# Substitutions in a minibinder against a bacterial O-methyltransferase

Target, a bacterial O-methyltransferase: MSRLTVTPESIEAYLRELTPPRDAALSGLEEDARANKIPIVGPLVGRFLHGMARSVGARRIFELGSATGYSTVWLARALPEGGEIHYTEWDRKRADTARRAFEQAGVAAKVRAHVGDALESLAKTPGTFDLVFNDLDKNFYPAALEAGVPRLRPGGVWISDNALWDGEVVSAPPRDEWTESIRRHNTAAYARPDLFCSLIPLRDGLLVGWKS

Starting minibinder: MEELKDWYKYFAERGIATREDYRIYRKASHRVNEILQEALKDGDDDEAVSKAYREAERVYREAMKKIGVEPRRYSGFTNEENFRHQLEKLRRYF

In silico complex, binder last:
Amino acid sequence: MSRLTVTPESIEAYLRELTPPRDAALSGLEEDARANKIPIVGPLVGRFLHGMARSVGARRIFELGSATGYSTVWLARALPEGGEIHYTEWDRKRADTARRAFEQAGVAAKVRAHVGDALESLAKTPGTFDLVFNDLDKNFYPAALEAGVPRLRPGGVWISDNALWDGEVVSAPPRDEWTESIRRHNTAAYARPDLFCSLIPLRDGLLVGWKS
Amino acid sequence: MEELKDWYKYFAERGIATREDYRIYRKASHRVNEILQEALKDGDDDEAVSKAYREAERVYREAMKKIGVEPRRYSGFTNEENFRHQLEKLRRYF
């Protein structure tokens, strides 16, 4: 019945038709995700992330929950020479596999990998970021917001994937802990005085917040 | 350090009050997510999915017991209907 997209199928198909073919590195990651049933953001969201990183002039990005590195490649390719993106992944074997993908994509020199807890990795990494992208397990979304937004420079941007959660965010009461956590994240983000938010209904919803 | 304290507040409100409690919860949450992802491969095999749910429930309840927090009643980890709903939602990715 519904998809992890809130956009009508015909509109999503049109958006995909407009989207250029990906190169071997990105299309390989897309193929692997399909074959192994690994959720990835997909090319529509990947292009949006890339464009946002360019728009804010991102040189230093922190990604919370990087998995196969698909979104990492999209974000890293927006970085100038000398820019860096912080990749986080719990599983060392998956991180080692992602490193090979970064080499194929030509972005390996820009990627700083953290194996372990993403929120602890952020806490251990000094300085500020121009963009923080959140794609953690959904029950961690409120904590991710509170950990990540203070780490943004003024004019930097917070982005969370899955902010509409296949439309489940409108259920009352929330069906489960994941839905409750996403709703709490969304409400808290909009209530922050230091964040100007817009929730964008692309795929599963992207919450975008610009730091004051 | 200081940069961890504000985000731990969210977990403390839920009874996950210490860094050790958080790490127990995080490990269990990761394991349950692995069980969900493996269950994607079972298709419509009802017994295999019920077995996955029982393991996920066991992992979650053990973690909450170690922390000293009562499990949430509408969590997908303690409600098979919600577990199956989450699994079905994830299948739509593919």

All structures, and every verdict on whether binding rises, falls or holds, come from computation rather than measurement.

## Trial 1: F11G/Y22R/Y93H

In the starting binder, F11 packs against target F140 and A143, Y22 against D117 (with a hydrogen bond) and F140, and Y93 against L4 and P39. Computed binding goes down sharply. Binder G11 and R22 make almost no contact, H93 rests on target L4 and W165, and the pose shifts. Removing both rings from target F140 is a plausible cause.

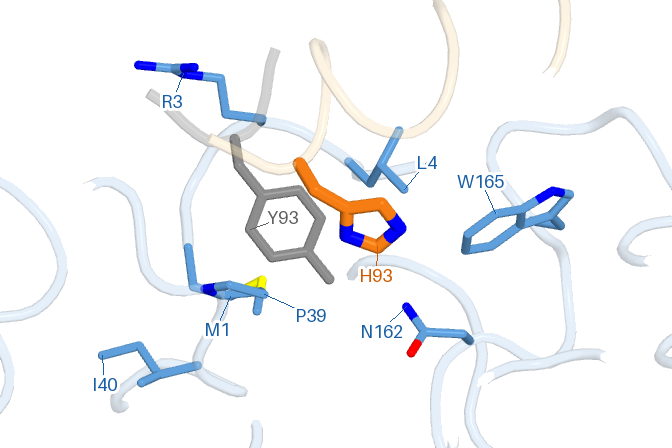
Y93H near target L4, P39 and W165, with the old side chain gray, the new one orange and target residues blue. Only one of the repeated predictions is pictured each time, with dashes for its possible hydrogen bonds; some don't hold up in repeat predictions, and the text doesn't count them.

## Trial 2: Y10R/H85T

Binder Y10 lies against target P142 and R184 and hydrogen-bonds to S181, while H85 hydrogen-bonds to E168 and R175. The pair is predicted to be deleterious. Binder R10 gains a salt bridge to target E146, and T85 still touches R175, but this apparently does not repay the original hydrogen bonds.

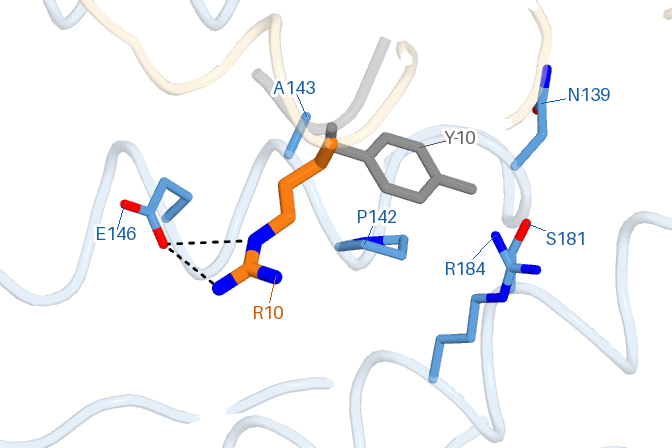
Y10R with target P142, E146, S181 and R184.

## Trial 3: F11Y/R72H

Binder F11 sits on target F140 and A143, and R72 forms a salt bridge with E180. Predicted affinity is lower. Binder Y11 keeps the packing and hydrogen-bonds to the target N139 backbone, while H72 makes only a hydrogen bond to E180. The lost charge pair may matter, as may hydrogen bonds lost by binder Y10 and Y74.

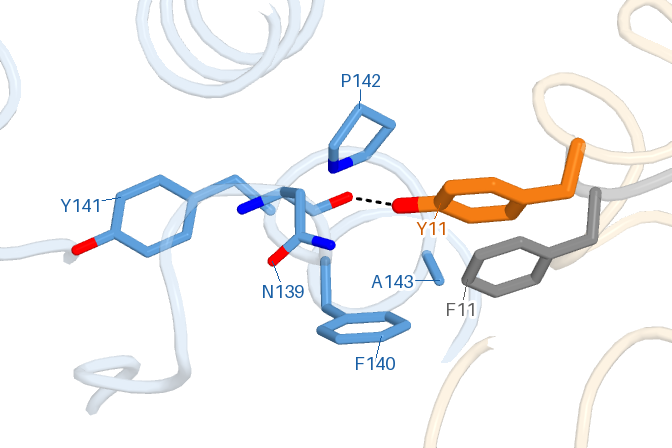
F11Y beside target N139, F140 and A143.

## Trial 4: R26Q/L36F/F94K

Binder R26 contacts target W90 and F140 and pairs with D117, L36 grazes W178, and F94 covers K37, I38 and P39. The variant is expected to be a weaker binder. Its Q26 hydrogen-bonds to target D117 and F36 packs on W178, but K94 finds no stable partner. A lysine probably suits the patch around target K37 poorly.

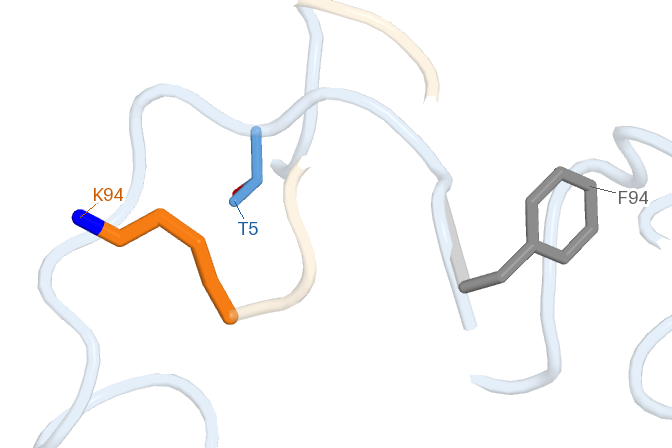
F94K near target T5, with the old binder superposed on the new pose.

## Trial 5: Y25W/Y74K/F77L

Binder Y25 hydrogen-bonds to target N139 and E177 and touches F140, Y74 contacts D176 and E180, and F77 leans on W178. The predicted effect is strongly negative. Binder W25 packs without those hydrogen bonds, K74 disengages, and L77 moves to target R175 and D176. Disrupting the binder loop's hold near target W178 may explain the drop.

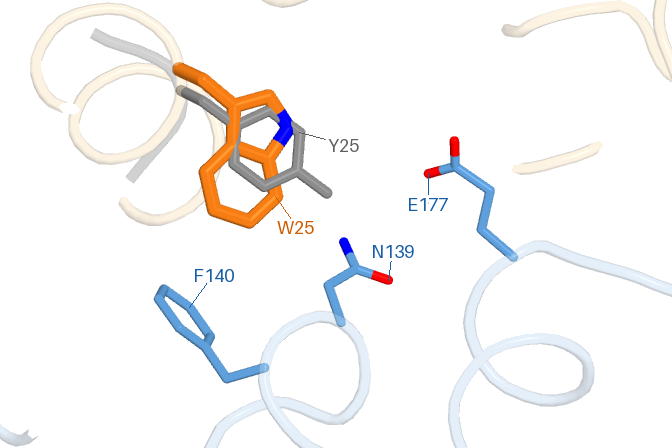
Y25W with target N139, F140 and E177.

## Trial 6: Y25R/R92E

Binder Y25 contacts target N139, F140 and E177, while R92 touches R3 and pairs with D166. Computed binding goes down. Binder R25 forms a salt bridge with target E177 but leaves F140, and R14 loses its own bridge to E177. Binder E92 cannot pair with acidic target D166, so lost packing and reversed charge could both contribute.

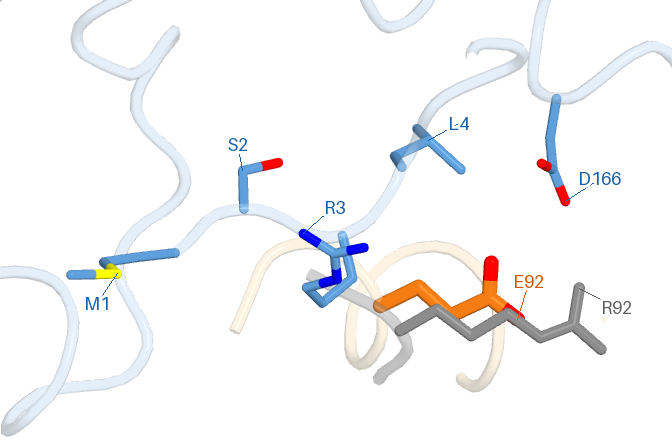
R92E near target R3 and D166.

## Trial 7: Y10R/E13W

Both binder residues engage target R184, Y10 by packing and E13 through a salt bridge. Predicted affinity is much lower. Binder W13 now lies on target P142 and R184, R10 moves to A143 and E146, and W7 loses its contacts with A143, E146 and A147. The substitutions seem to disturb how the binder's first helix is seated.

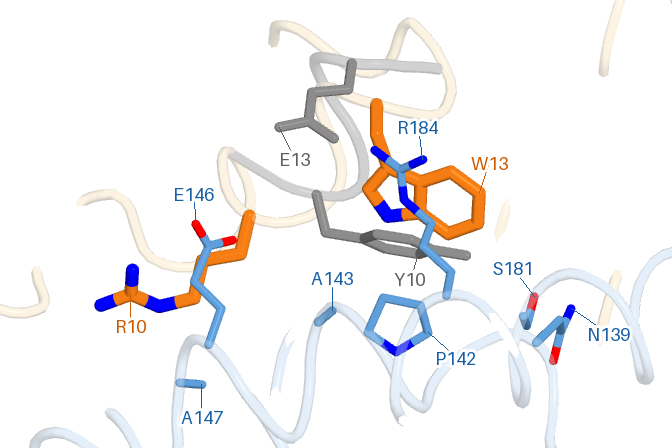
Y10R/E13W near target P142, E146 and R184, with the old binder superposed on the new pose.

## Trial 8: E13F/H85N/K89Q

Binder E13 pairs with target R184, H85 hydrogen-bonds to E168 and R175, and K89 reaches L4, W165, D166 and E168. Together the substitutions are predicted to be deleterious. Binder F13, N85 and Q89 only pack, against target R184, R175 and W165 respectively. Withdrawing from acidic target D166 and E168 is a likely cost.

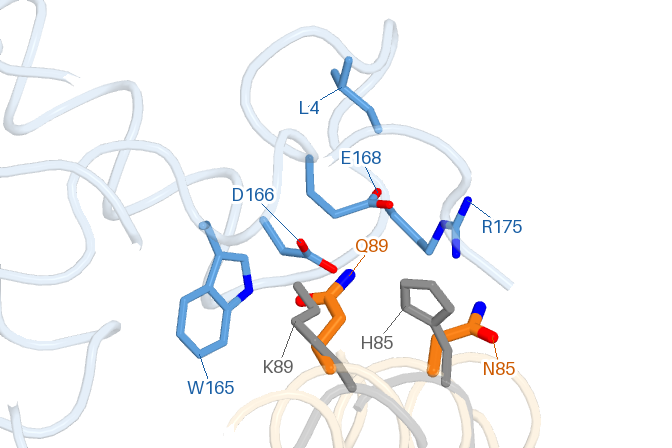
H85N/K89Q with target W165, D166, E168 and R175.

## Trial 9: E13V/R19K/F94L

Binder E13 and R19 form salt bridges with target R184 and E120, and F94 spans K37 to P39. The change is predicted to be neutral. Binder V13 and K19 make no lasting contact, while L94 retains target K37 and P39. These two bridges appear dispensable, and leucine seems an adequate hydrophobic replacement.

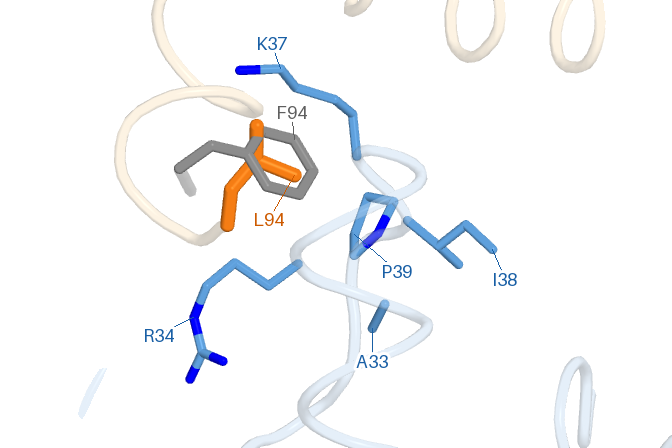
F94L beside target K37, I38 and P39.

## Trial 10: H30Y/N33K

Binder H30 rests on target W90, and N33 on D137. Predicted affinity is essentially unchanged. Binder Y30 keeps the W90 contact, and K33 adds a salt bridge to target D137. The bridge may do little more than repay the cost of shedding water from its charges.

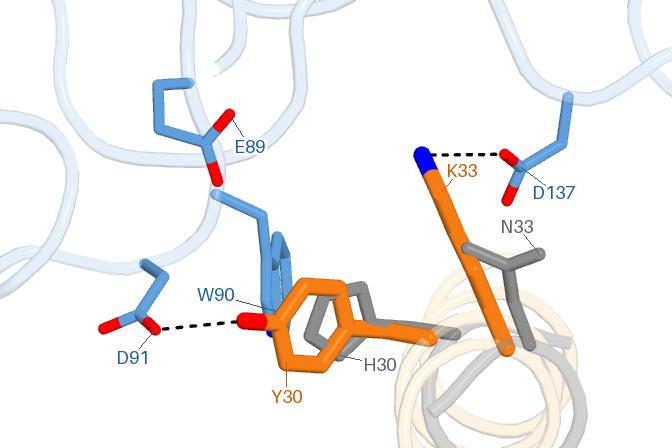
H30Y/N33K with target W90 and D137.

## Trial 11: F11M/R14A/F94E

Binder F11 contacts target F140 and A143, R14 pairs with E177, and F94 covers K37 to P39. This variant is expected to be a far weaker binder. Its M11 keeps target F140, but A14 loses the salt bridge and E94 only brushes R3 and R34. Those two losses may combine with the loosening of binder R72 and Y74 from target E180.

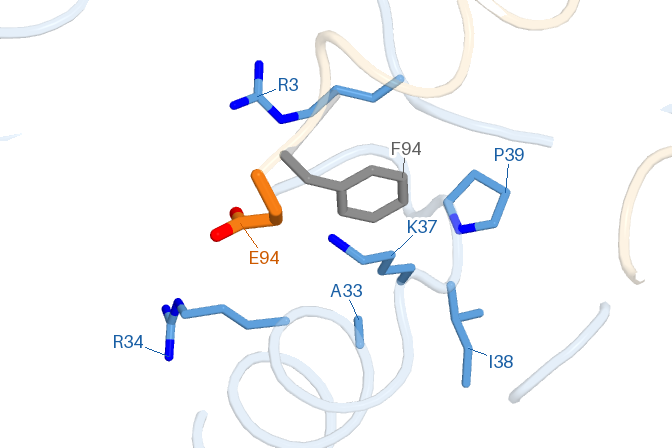
F94E near target R3, R34, K37 and P39.

## Trial 12: F11K/F77A

Binder F11 packs against target F140 and A143, and F77 against W178. Computed binding falls steeply. Neither binder K11 nor A77 holds a contact, and W7 and Y22 also lose interactions. A charged side chain and a very short one probably cannot cover these two hydrophobic sites.

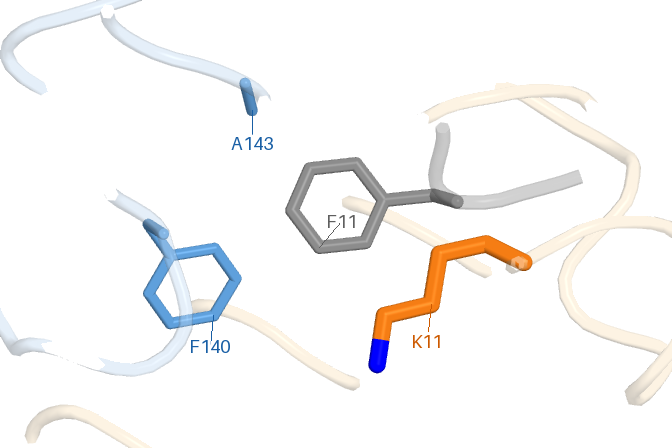
F11K with target F140 and A143.

## Trial 13: W7A/H30D/Y93S

Binder W7 spans target L119, A143, E146 and A147, H30 touches W90, and Y93 touches L4 and P39. The predicted effect is negative. Binder A7 keeps only faint contact, D30 sits near like-charged target D137, and S93 leaves P39 while making a backbone hydrogen bond to R3. Lost aromatic packing and charge repulsion are both plausible causes.

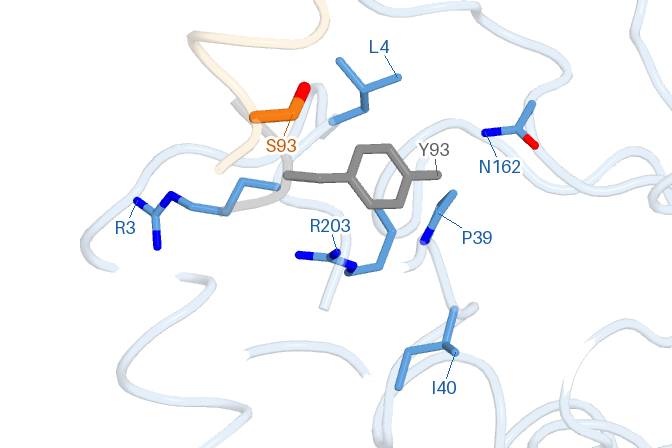
Y93S near target R3, L4 and P39.

## Trial 14: L40A/G76P

Binder L40 touches target K37, while loop residue G76 lies at the fringe of D176 and W178. The pair is predicted to be beneficial and is carried forward as the best design so far. Binder A40 makes no stable contact, but P76 and N33 now pack on target W178, and R26 gains a bridge to D137. Proline may both stiffen the loop and cover the indole, though neither substitution is tested alone.

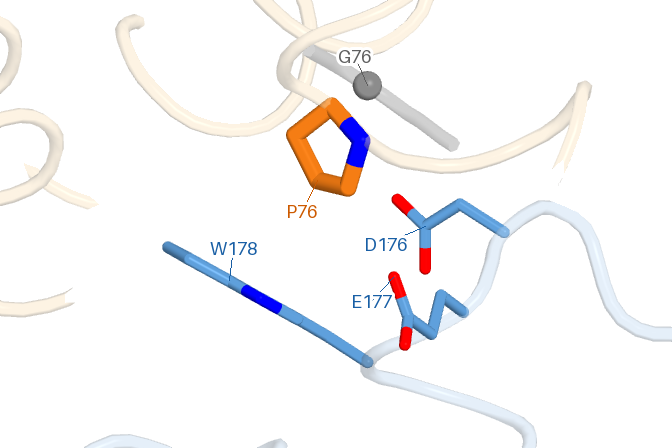
G76P beside target D176, E177 and W178.

## Trial 15: F11M/Y25F

In the L40A/G76P binder, F11 contacts target F140 and A143, and Y25 touches F140 and hydrogen-bonds to N139. Computed binding stays about level. Binder M11 and F25 both keep target F140, and F25 also packs on N139. Hydrophobic coverage seems to matter more than the hydroxyl, and methionine looks less likely to have caused the drop in trial 11.

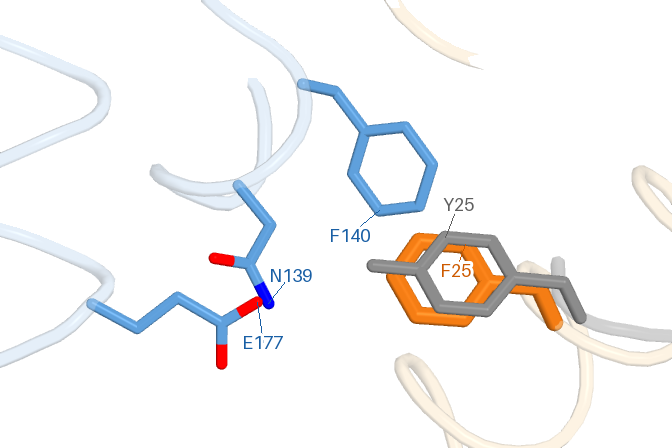
Y25F with target N139, F140 and E177.

## Trial 16: F77Y/Q86E/R91A

Binder F77 and Q86 both pack on target W178, Q86 also hydrogen-bonds to D176, and R91 has no regular partner. Predicted affinity is far below that of the best design so far. The complex cannot be modelled with confidence, so the new contacts are unknown. Repulsion between binder E86 and target D176 is one conjecture.

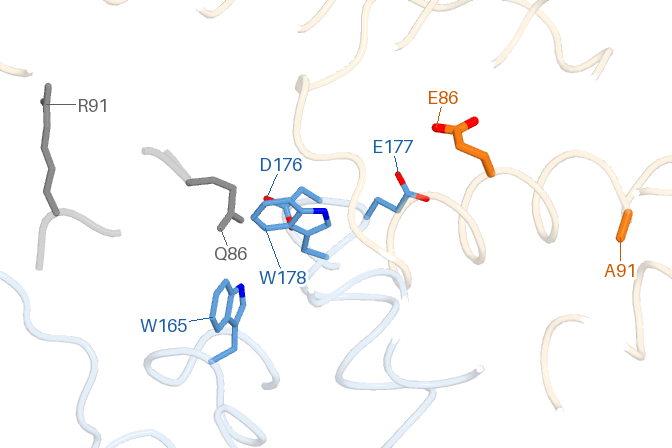
Q86E/R91A near target D176 and W178, with the variant superposed on the earlier design's pose.

## Trial 17: R26A/H30Q/Y74N

Binder R26 packs on target W90 and F140 and pairs with D117 and D137, H30 hydrogen-bonds to W90, and Y74 contacts D176, E177 and E180. The variant is expected to be a stronger binder, and all three substitutions are kept. Binder A26 retains target F140, Q30 packs on W90, and N74 adds a hydrogen bond to E180 while keeping a backbone bond to E177. The added bond may help, but the contacts do not explain why losing two salt bridges is tolerated.

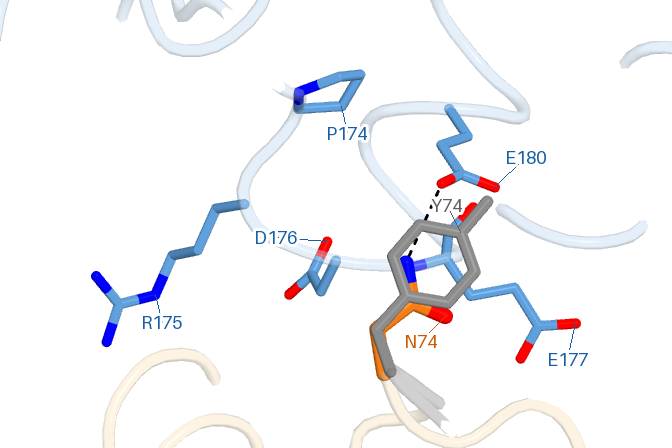
Y74N with target D176, E177 and E180.

## The final design and what the target favors

The best design overall carries R26A/H30Q/L40A/Y74N/G76P. Its predicted affinity is higher than that of the starting design, and its interface is modelled with confidence.

Final minibinder: MEELKDWYKYFAERGIATREDYRIYAKASQRVNEILQEAAKDGDDDEAVSKAYREAERVYREAMKKIGVEPRRNSPFTNEENFRHQLEKLRRYF

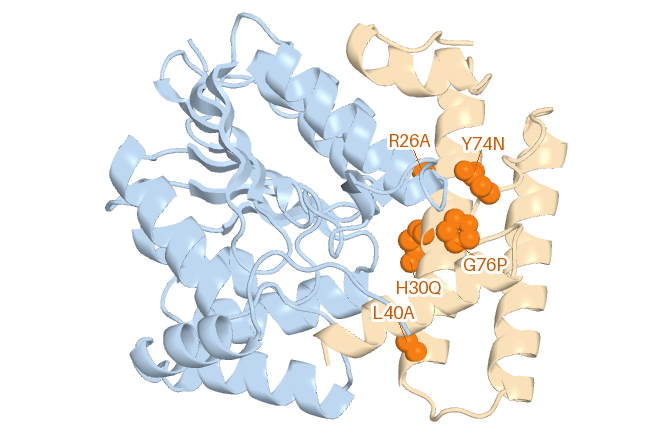
The final complex, with the target pale blue, the binder pale orange and side chains that differ from the start as orange spheres.

Since substitutions were always combined, preferences at single positions are inferences. The predictions favor hydrophobic coverage of target F140, with phenylalanine or methionine at binder position 11, tyrosine at 22, and tyrosine or phenylalanine at 25. Nearby, they favor binder W7 over target L119 and A147, and Y10 against P142 and R184. Target W178 appears best served by binder P76, F77 and Q86, and the patch around target K37 and P39 by tyrosine at binder position 93 and phenylalanine or leucine at 94.

Around these sites, the predictions favor complementing the target's acids: binder R14 for E177, R72 and N74 for E180, and H85, K89 and R92 for D166 and E168. Salt bridges from binder positions 13, 19, 26 and 33 appear optional, and alanine at 26 with glutamine at 30 fits well. The predictions disfavor glycine or lysine at binder position 11, arginine at 10, charged residues at 94, smaller side chains at 7 and 77, and acids facing target D137, D166 or, less certainly, D176.